Scientist: The target is an SGNH hydrolase-type esterase domain-containing protein: MRKLILFGDSNTYGYDPRDFLVGRYAEDERWATIVHHILVDRFDVIEEGMNGRQLPSVEYGYFTNLLTDLSEGDVFVMMLGTNDILLTYNPNIELAVTKLDRILSYVKENCKAQFILIAPPYIKVMEPEMQRYHDCCIEMNQRFLELAKQYDITTFDASEWNIEMGSDGVHFSIEGHKRFAECFIKSLEKIL

The starting design is a 63-residue minibinder: MTDDEIDRALRRIQRSPDNARSKAELLLRLLQRASREGSISRLATVKLASAIHGFLQQMEAAE

Backbone model:
């Protein structure tokens, strides 16, 4: 059966911002698991969400093994970058773009599977300090899409999917997760 | 603590060679200090929670 790897951060994990200590949405409330259940007869879906994940180094064996162990016909989906903006003191878009450039170069050289880059939905500005991070996320997405085009990498632009953010403006609400799953399935079906 | 001080401390902890348990403990101490010294912004709370949950997830995977 074809593999589908969903590689991402807390929004792929299904973090529930209403319960910041231990919160994870239920299996029918997080997009990656909703997609997993919908596609169970067509794909061996592997959920690889990790809270706080930033763009990985191509020298990180766990990441590169996930890519190189895939076969033609498999699909690797990556949605990252938001934490590269949020978890740094001064957002450095050039560094994020450099990291992605190395990843996409590695993918073209070493990955037999179809690689899909998802440009993440924008954070919601809940307070004034978030505005500069929101603006950085917009610029980062533009740069990511331009770079993926240069490498002829398939992209989905989730900033166009009208994803509702939860209570903290950063993590999806339950309705945001459900809409994300719907839009993702629709986009994936167009390219299969 | 200011958001700037919290950001600097968080970055230092994330870059540390310490194991995931030690990093989670340091982040908990940072959160406790920030809470005692005044209000903590929403964004700083999100950053700290994200980092703590990331290290907790790493600890579970190692078991």
């Amino acid at each position: 059966m074809r593999k589908l790897i969903l590689f991402g951060d807390s929004n792929t994990y299904g973090y529930d911002p209403r319960d910041f200590l231990v919160g994870r949405y239920a299996e029918d409330e997080r997009w990656a698991t909703i997609v997993h259940h919908i596609l169970v007869d067509r794909f061996d879906v592997i959920e690889e969400g990790m809270n706080g994940r930033q763009l990985p180094s191509v020298e990180y064996g766990y990441f590169t093994n996930l890519l190189t162990d895939l076969s033609e016909g498999d699909v690797f989906v990556m949605m990252l970058g938001t934490n590269d903006i949020l978890l740094t003191y001064n957002p450095n878009i050039e560094l994020a773009v450099t990291k992605l450039d190395r990843i996409l170069s590695y993918v073209k050289e070493n990955c037999k599977a179809q690689f899909i880059l998802i440009a993440p939905p924008y954070i919601k500005v809940m307070e004034p300090e978030m505005q500069r991070y929101h603006d950085c996320c917009i610029e980062m997405n533009q740069r990511f899409l331009e770079l993926a085009k240069q490498y002829d990498i398939t992209t989905f632009d989730a900033s166009e999917w009208n994803i509702e953010m939860g209570s903290d403006g950063v993590h999806f609400s339950i309705e945001g997760h459900k809409r994300f799953a719907e839009c993702f399935i629709k986009s994936l079906e167009k390219i299969l | 603590m200011t958001d700037d001080e919290i950001d600097r401390a968080l970055r230092r902890i994330q870059r540390s060679p310490d194991n995931a348990r030690s990093k989670a403990e340091l982040l908990l101490r940072l959160l406790q200090r920030a809470s005692r010294e005044g209000s903590i912004s929403r964004l700083a709370t999100v950053k700290l929670a994200s980092a703590i949950h990331g290290f907790l997830q790493q600890m579970e995977a190692a078991e």

How do they meet?

Colleague: Every structure and binding effect here is predicted by computation, not measured. Binder helix 3 lies across a site of loops and helices. At one end, its R42 and L43 meet target M126, E127, M130 and Y133. Next, binder V46 rests against target D168 and V170, while K47 reaches target L86, L87 and Y133. Farther along, binder H53 sits by the target's F20 loop, and Q57 hydrogen-bonds to target G49 and N51. On binder helix 1, D4 and D7 touch target Y89.

Scientist: What does R42K do in the first round?

Colleague: It ranks about the same, so the start remains the reference, meaning the best design so far. Lysine keeps the positive charge, the packing against target M126 and E127, and the backbone hydrogen bond to E127. An added bond to the target S167 backbone brings no net gain.

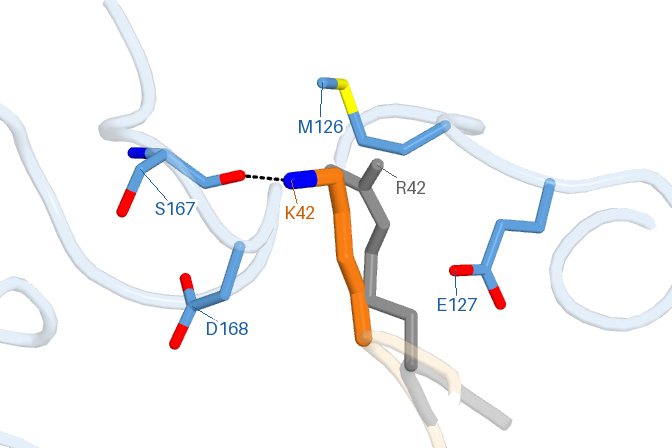
R42K beside target M126, E127 and S167, with the old side chain gray, the new one orange and target residues blue. Only one of the repeated predictions is pictured each time, with dashes for its possible hydrogen bonds; a bond that most other predictions lack is treated as absent in the text.

Scientist: And H53A, farther along helix 3?

Colleague: It is a better predicted binder and becomes the reference. Histidine touches target Y15, F20, L21, V22 and N51 and hydrogen-bonds to the loop backbone. Alanine keeps only N51, but binder T45 and I52 now reach target F20 and L21. A small side chain may let the helix settle against that loop.

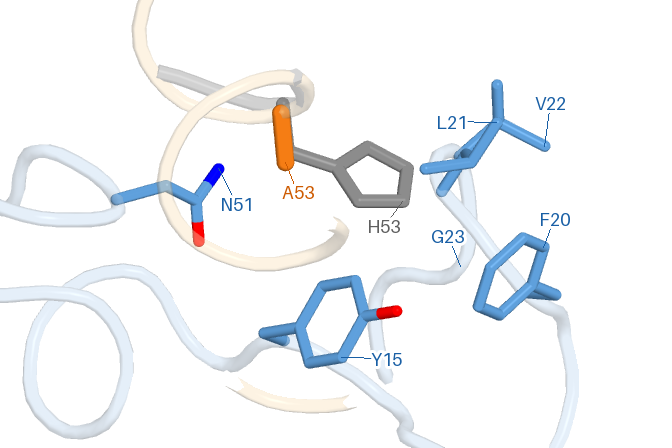
H53A with target Y15, F20, L21, V22 and N51.

Scientist: How does L43Y fare?

Colleague: It ranks far worse and is dropped. Leucine lies against target Y133, whereas the tyrosine variant cannot be placed reliably. Its bulk or its hydroxyl could be responsible.

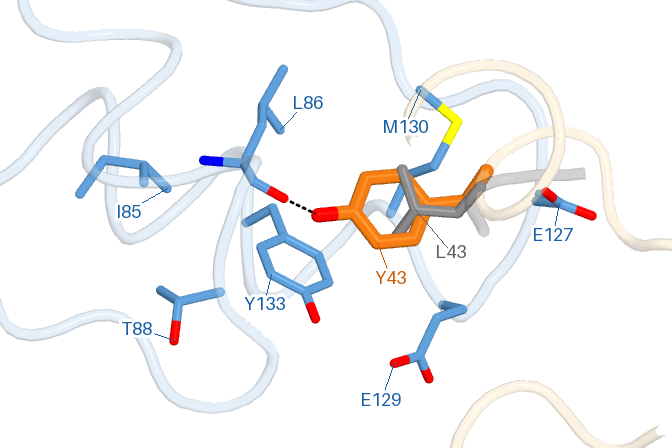
L43Y among target L86, E129, M130 and Y133.

Scientist: What about D7E/K47R/S50K?

Colleague: That is expected to be a much weaker binder, and the reference stands. In the reference, binder D7 and K47 hydrogen-bond to the target backbone at Y89 and T88, and S50 only grazes the surface. The variant has no dependable pose. A long, charged lysine may not fit at 50, but these substitutions aren't separated.

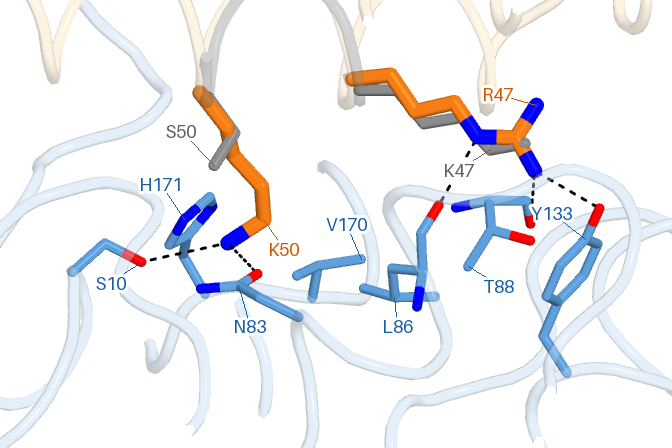
K47R and S50K near target N83, L86, Y133 and H171.

Scientist: Does R42K behave differently with H53A present?

Colleague: No, the predicted effect is again neutral, and arginine stays. Its salt bridge to target E127 gives way to a backbone hydrogen bond, and both side chains lie against that glutamate.

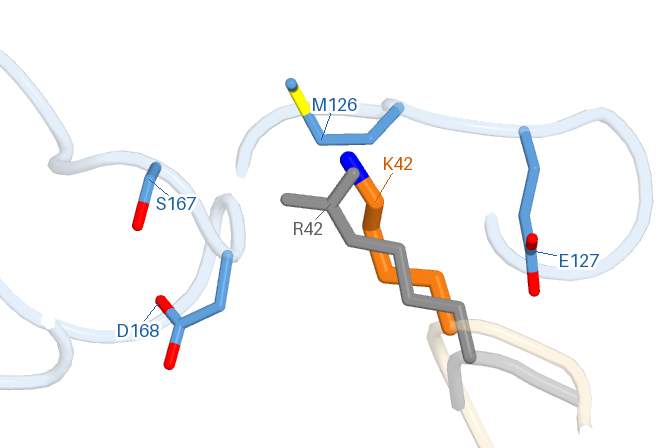
R42K with target M126, E127, S167 and D168.

Scientist: What happens with G54A/Q57V?

Colleague: The pair is computed to be strongly unfavorable and is discarded, with no trustworthy pose to inspect. Binder Q57 packs against target Y13 and M50 and hydrogen-bonds to G49 and N51. Valine's side chain cannot make such bonds, a plausible cause, though a new methyl at binder 54, near target N51, could also contribute.

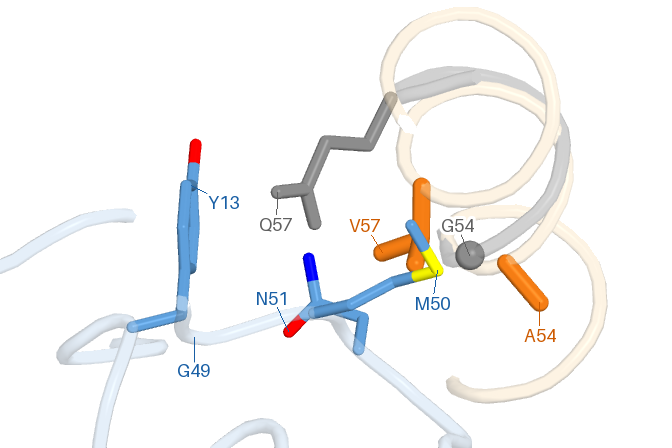
G54A/Q57V laid onto the earlier design's pose, by target Y13, G49, M50 and N51.

Scientist: And K47Q/S50T, in the middle of helix 3?

Colleague: It ranks level with the reference and isn't kept. Glutamine gives up lysine's packing and its bonds to target T88 and Y133, bonding instead to the L86 backbone. Threonine, with its extra methyl, reaches target L87. Losses and gains may cancel.

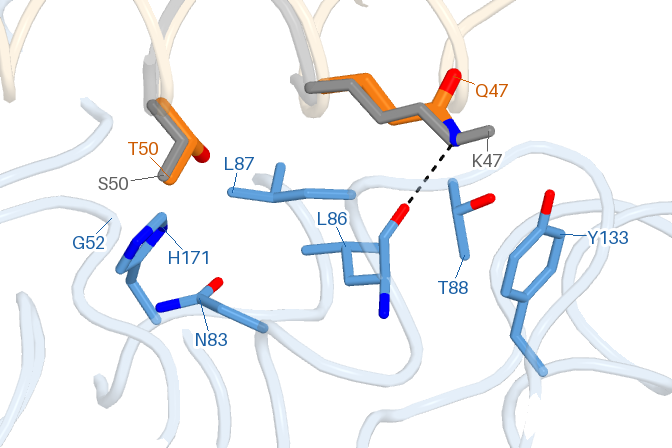
K47Q/S50T near target L86, L87, T88 and Y133.

Scientist: What does T45L change?

Colleague: The ranking hardly moves, so threonine stays. Either residue touches target F20, and the larger hydrophobic group finds no new partner.

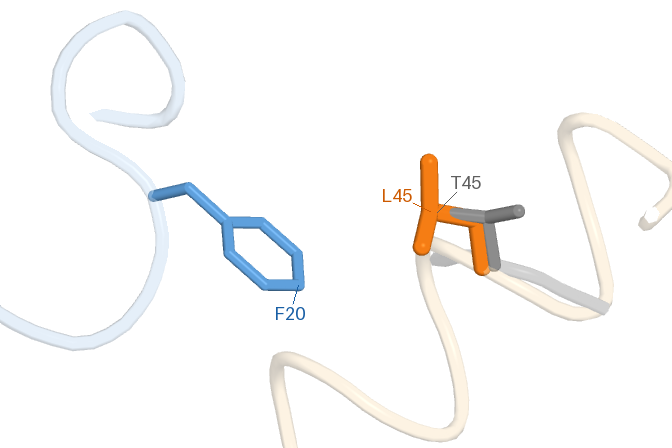
T45L beside target F20.

Scientist: How about L43D?

Colleague: It is a far poorer predicted binder and is set aside. Its placement is uncertain, but I infer that a short, charged side chain is costly to bury where leucine meets the ring of target Y133, especially near the acidic E127 and E129.

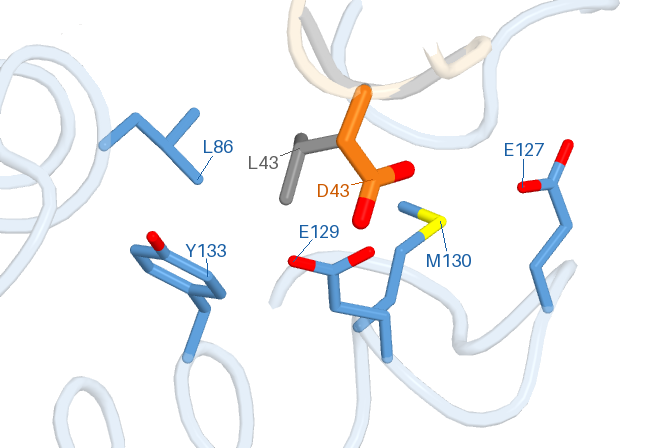
L43D laid onto the earlier design's pose, among target E127, E129, M130 and Y133.

Scientist: What comes of K47W/Q57W?

Colleague: The predicted effect is strongly negative, and neither is retained. Two flexible residues that hydrogen-bond to the target, around T88 and N51 respectively, become bulky rings, and no convincing pose emerges. Crowding or lost bonds at either position could explain it.

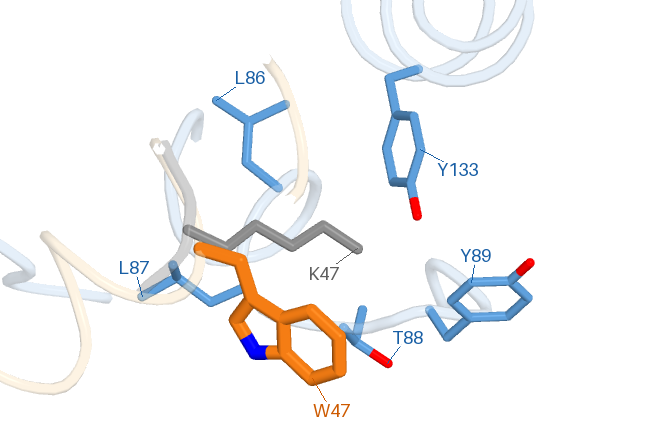
K47W by target L86, L87, T88 and Y133.

Scientist: And L43F?

Colleague: It ranks about the same, so leucine remains. Phenylalanine keeps target Y133 and adds L86, E129 and M130, without benefit. Since a ring is tolerated, tyrosine's problem is probably its hydroxyl. Together with aspartate, that suggests a position needing a nonpolar side chain.

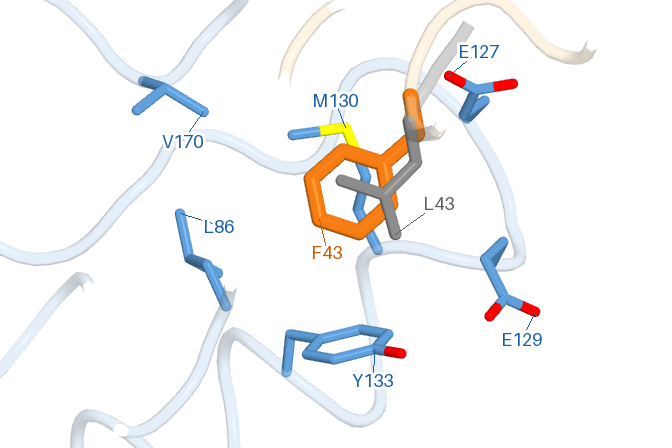
L43F among target L86, E129, M130 and Y133.

Scientist: What does D3P do on helix 1?

Colleague: It is computed to be favorable and joins the reference. Aspartate sits near target E129, negative against negative. Proline removes that pairing and rests on target Y89, while binder S41 gains a hydrogen bond to E129. Relieved repulsion and new packing may both help, and proline is generally well tolerated at the start of a helix.

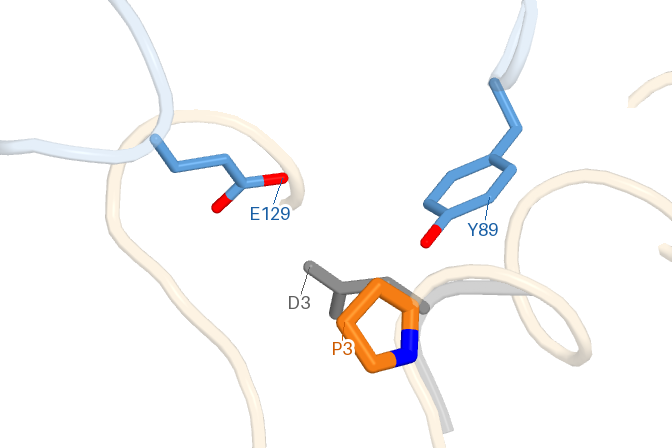
D3P with target Y89 and E129.

Scientist: How does R42M/A53Q/L56I compare?

Colleague: It ranks worse and isn't carried forward. Methionine adds contact with target D168 but removes a positive charge from an acidic neighborhood. Glutamine bonds to the target F20 backbone, and isoleucine loses leucine's faint touch on L21 and V22. Binder E25, L28 and R29 now meet target L21, while binder D4 and D7 leave Y89. The binder may be tilting, though no single substitution can be blamed.

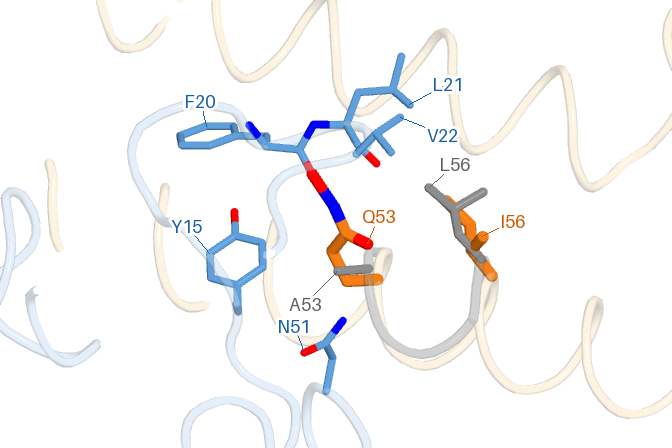
A53Q and L56I near target Y15, F20, L21 and N51.

Scientist: What about S50T/L56R?

Colleague: This is expected to be a much stronger binder, and it becomes the reference. Both old residues only brush the target. Threonine now packs against target L86, and arginine is long enough to hydrogen-bond to the L21 backbone. Firmer contact at two loose spots is a plausible explanation. S50T also appears in the neutral round with K47Q, but never alone, so the credit stays with the pair.

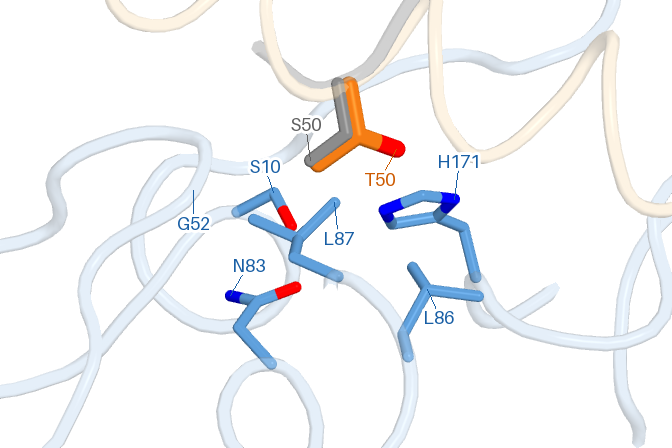
S50T among target N83, L86, L87 and H171.

Scientist: And D4R/R42K/L43I?

Colleague: The predicted effect is positive, and all three are kept. Arginine trades aspartate's hydrogen bond with target Y89 for packing, lysine adds target M126, and isoleucine adds L86 while keeping leucine's partners. R42K alone is neutral in earlier backgrounds, which hints at the other two without isolating either.

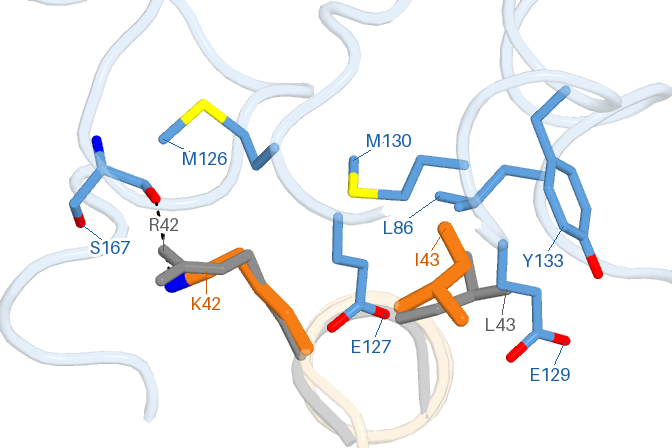
L43I and R42K with target L86, M126, E127, M130 and Y133.

Scientist: What follows from R4M?

Colleague: It is a comparable predicted binder, so the reference is unchanged. Methionine lies against target Y89 as arginine does, suggesting that positive charge isn't needed here.

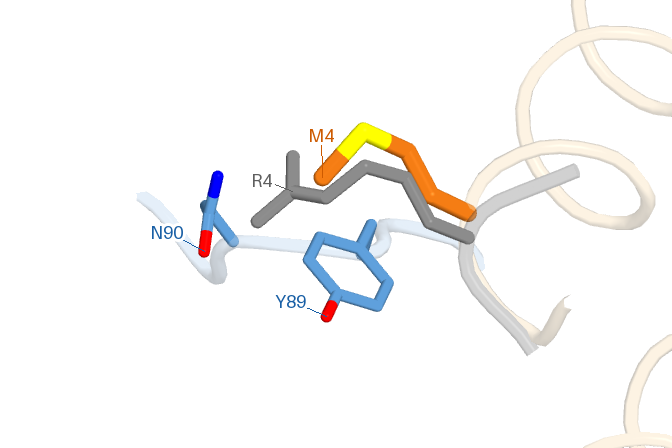
R4M beside target Y89 and N90.

Scientist: How does R4A/R11Q/K47R do?

Colleague: It ranks better and is the new reference. Alanine lets go of target Y89, while glutamine bonds to the target L87 backbone from a previously unengaged position. Arginine at 47 keeps lysine's bonds to target T88 and Y133 and adds one to the L86 backbone. Its several hydrogen-bond donors may suit this stretch, although the gain belongs to the trio. Arginine's fit here also casts suspicion on D7E or S50K in the earlier combination.

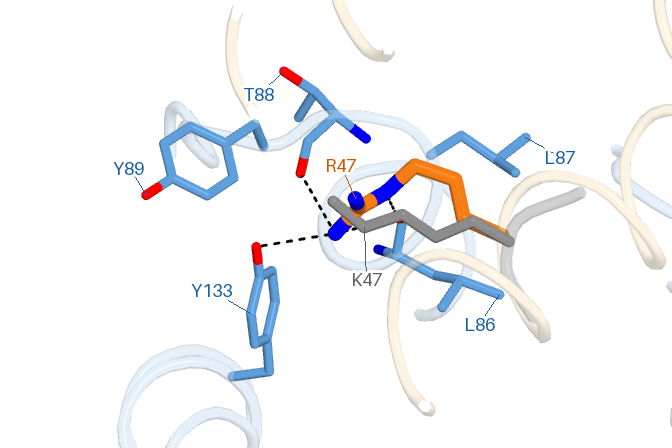
K47R with target L86, L87, T88 and Y133.

Scientist: And A4Q/Q58R?

Colleague: The pair is computed to be neutral and isn't adopted. Glutamine restores contact with target Y89, and arginine packs against target M50, which binder Q58 only skims. These added contacts don't explain the unchanged ranking.

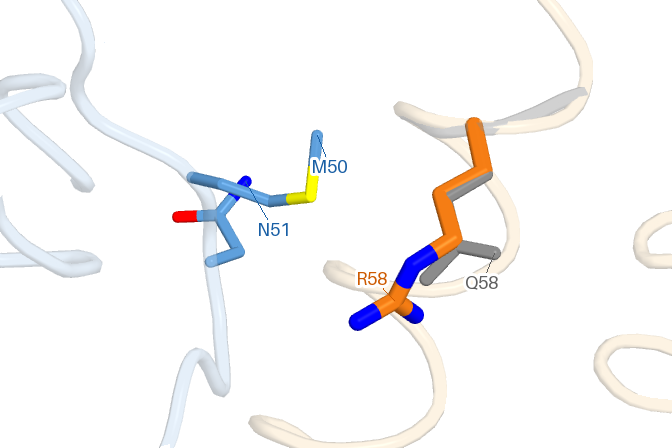
Q58R beside target M50 and N51.

Scientist: Which design is best overall?

Colleague: The one carrying D3P/D4A/R11Q/R42K/L43I/K47R/S50T/H53A/L56R. It is a far better predicted binder than the start, with a confidently modelled interface: MTPAEIDRALQRIQRSPDNARSKAELLLRLLQRASREGSISKIATVRLATAIAGFRQQMEAAE

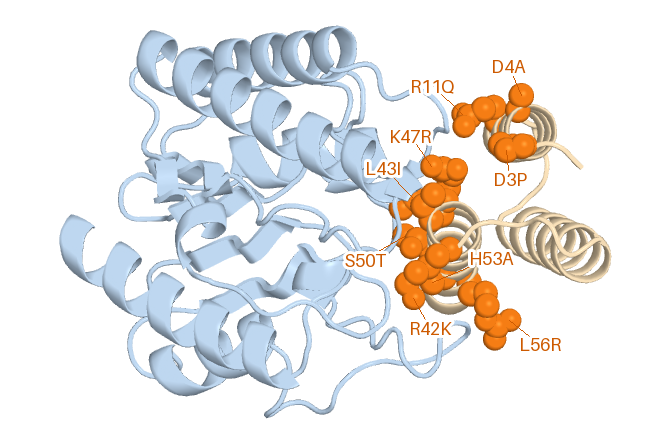
The whole final complex, with the target pale blue, the binder pale orange and side chains that differ from the start as orange spheres.

Scientist: So what does this target want from a binder?

Colleague: The predictions favor an interface carried by helix 3. Binder 42 suits lysine or arginine beside target E127. Position 43 suits a nonpolar residue against target M130 and Y133, with binder V46 covering target L86, D168 and V170. At 47, a long hydrogen-bond donor reaches the target backbone from L86 to T88. Alanine is favored at 53, and threonine at 50 together with arginine at 56, although that arginine's bond isn't among the final model's contacts. Glutamine at 57 supplies bonds to target G49 and N51.

On helix 1, the predictions favor proline over aspartate at 3, near target E129. Binder D7 and Q11 bond to the target backbone at Y89 and L87, while position 4 is permissive.

They argue against tyrosine or aspartate at 43. Less certainly, because the evidence comes from combinations, they also discourage lysine at 50, tryptophan at 47, enlarging G54, and replacing Q57 with a hydrophobic residue.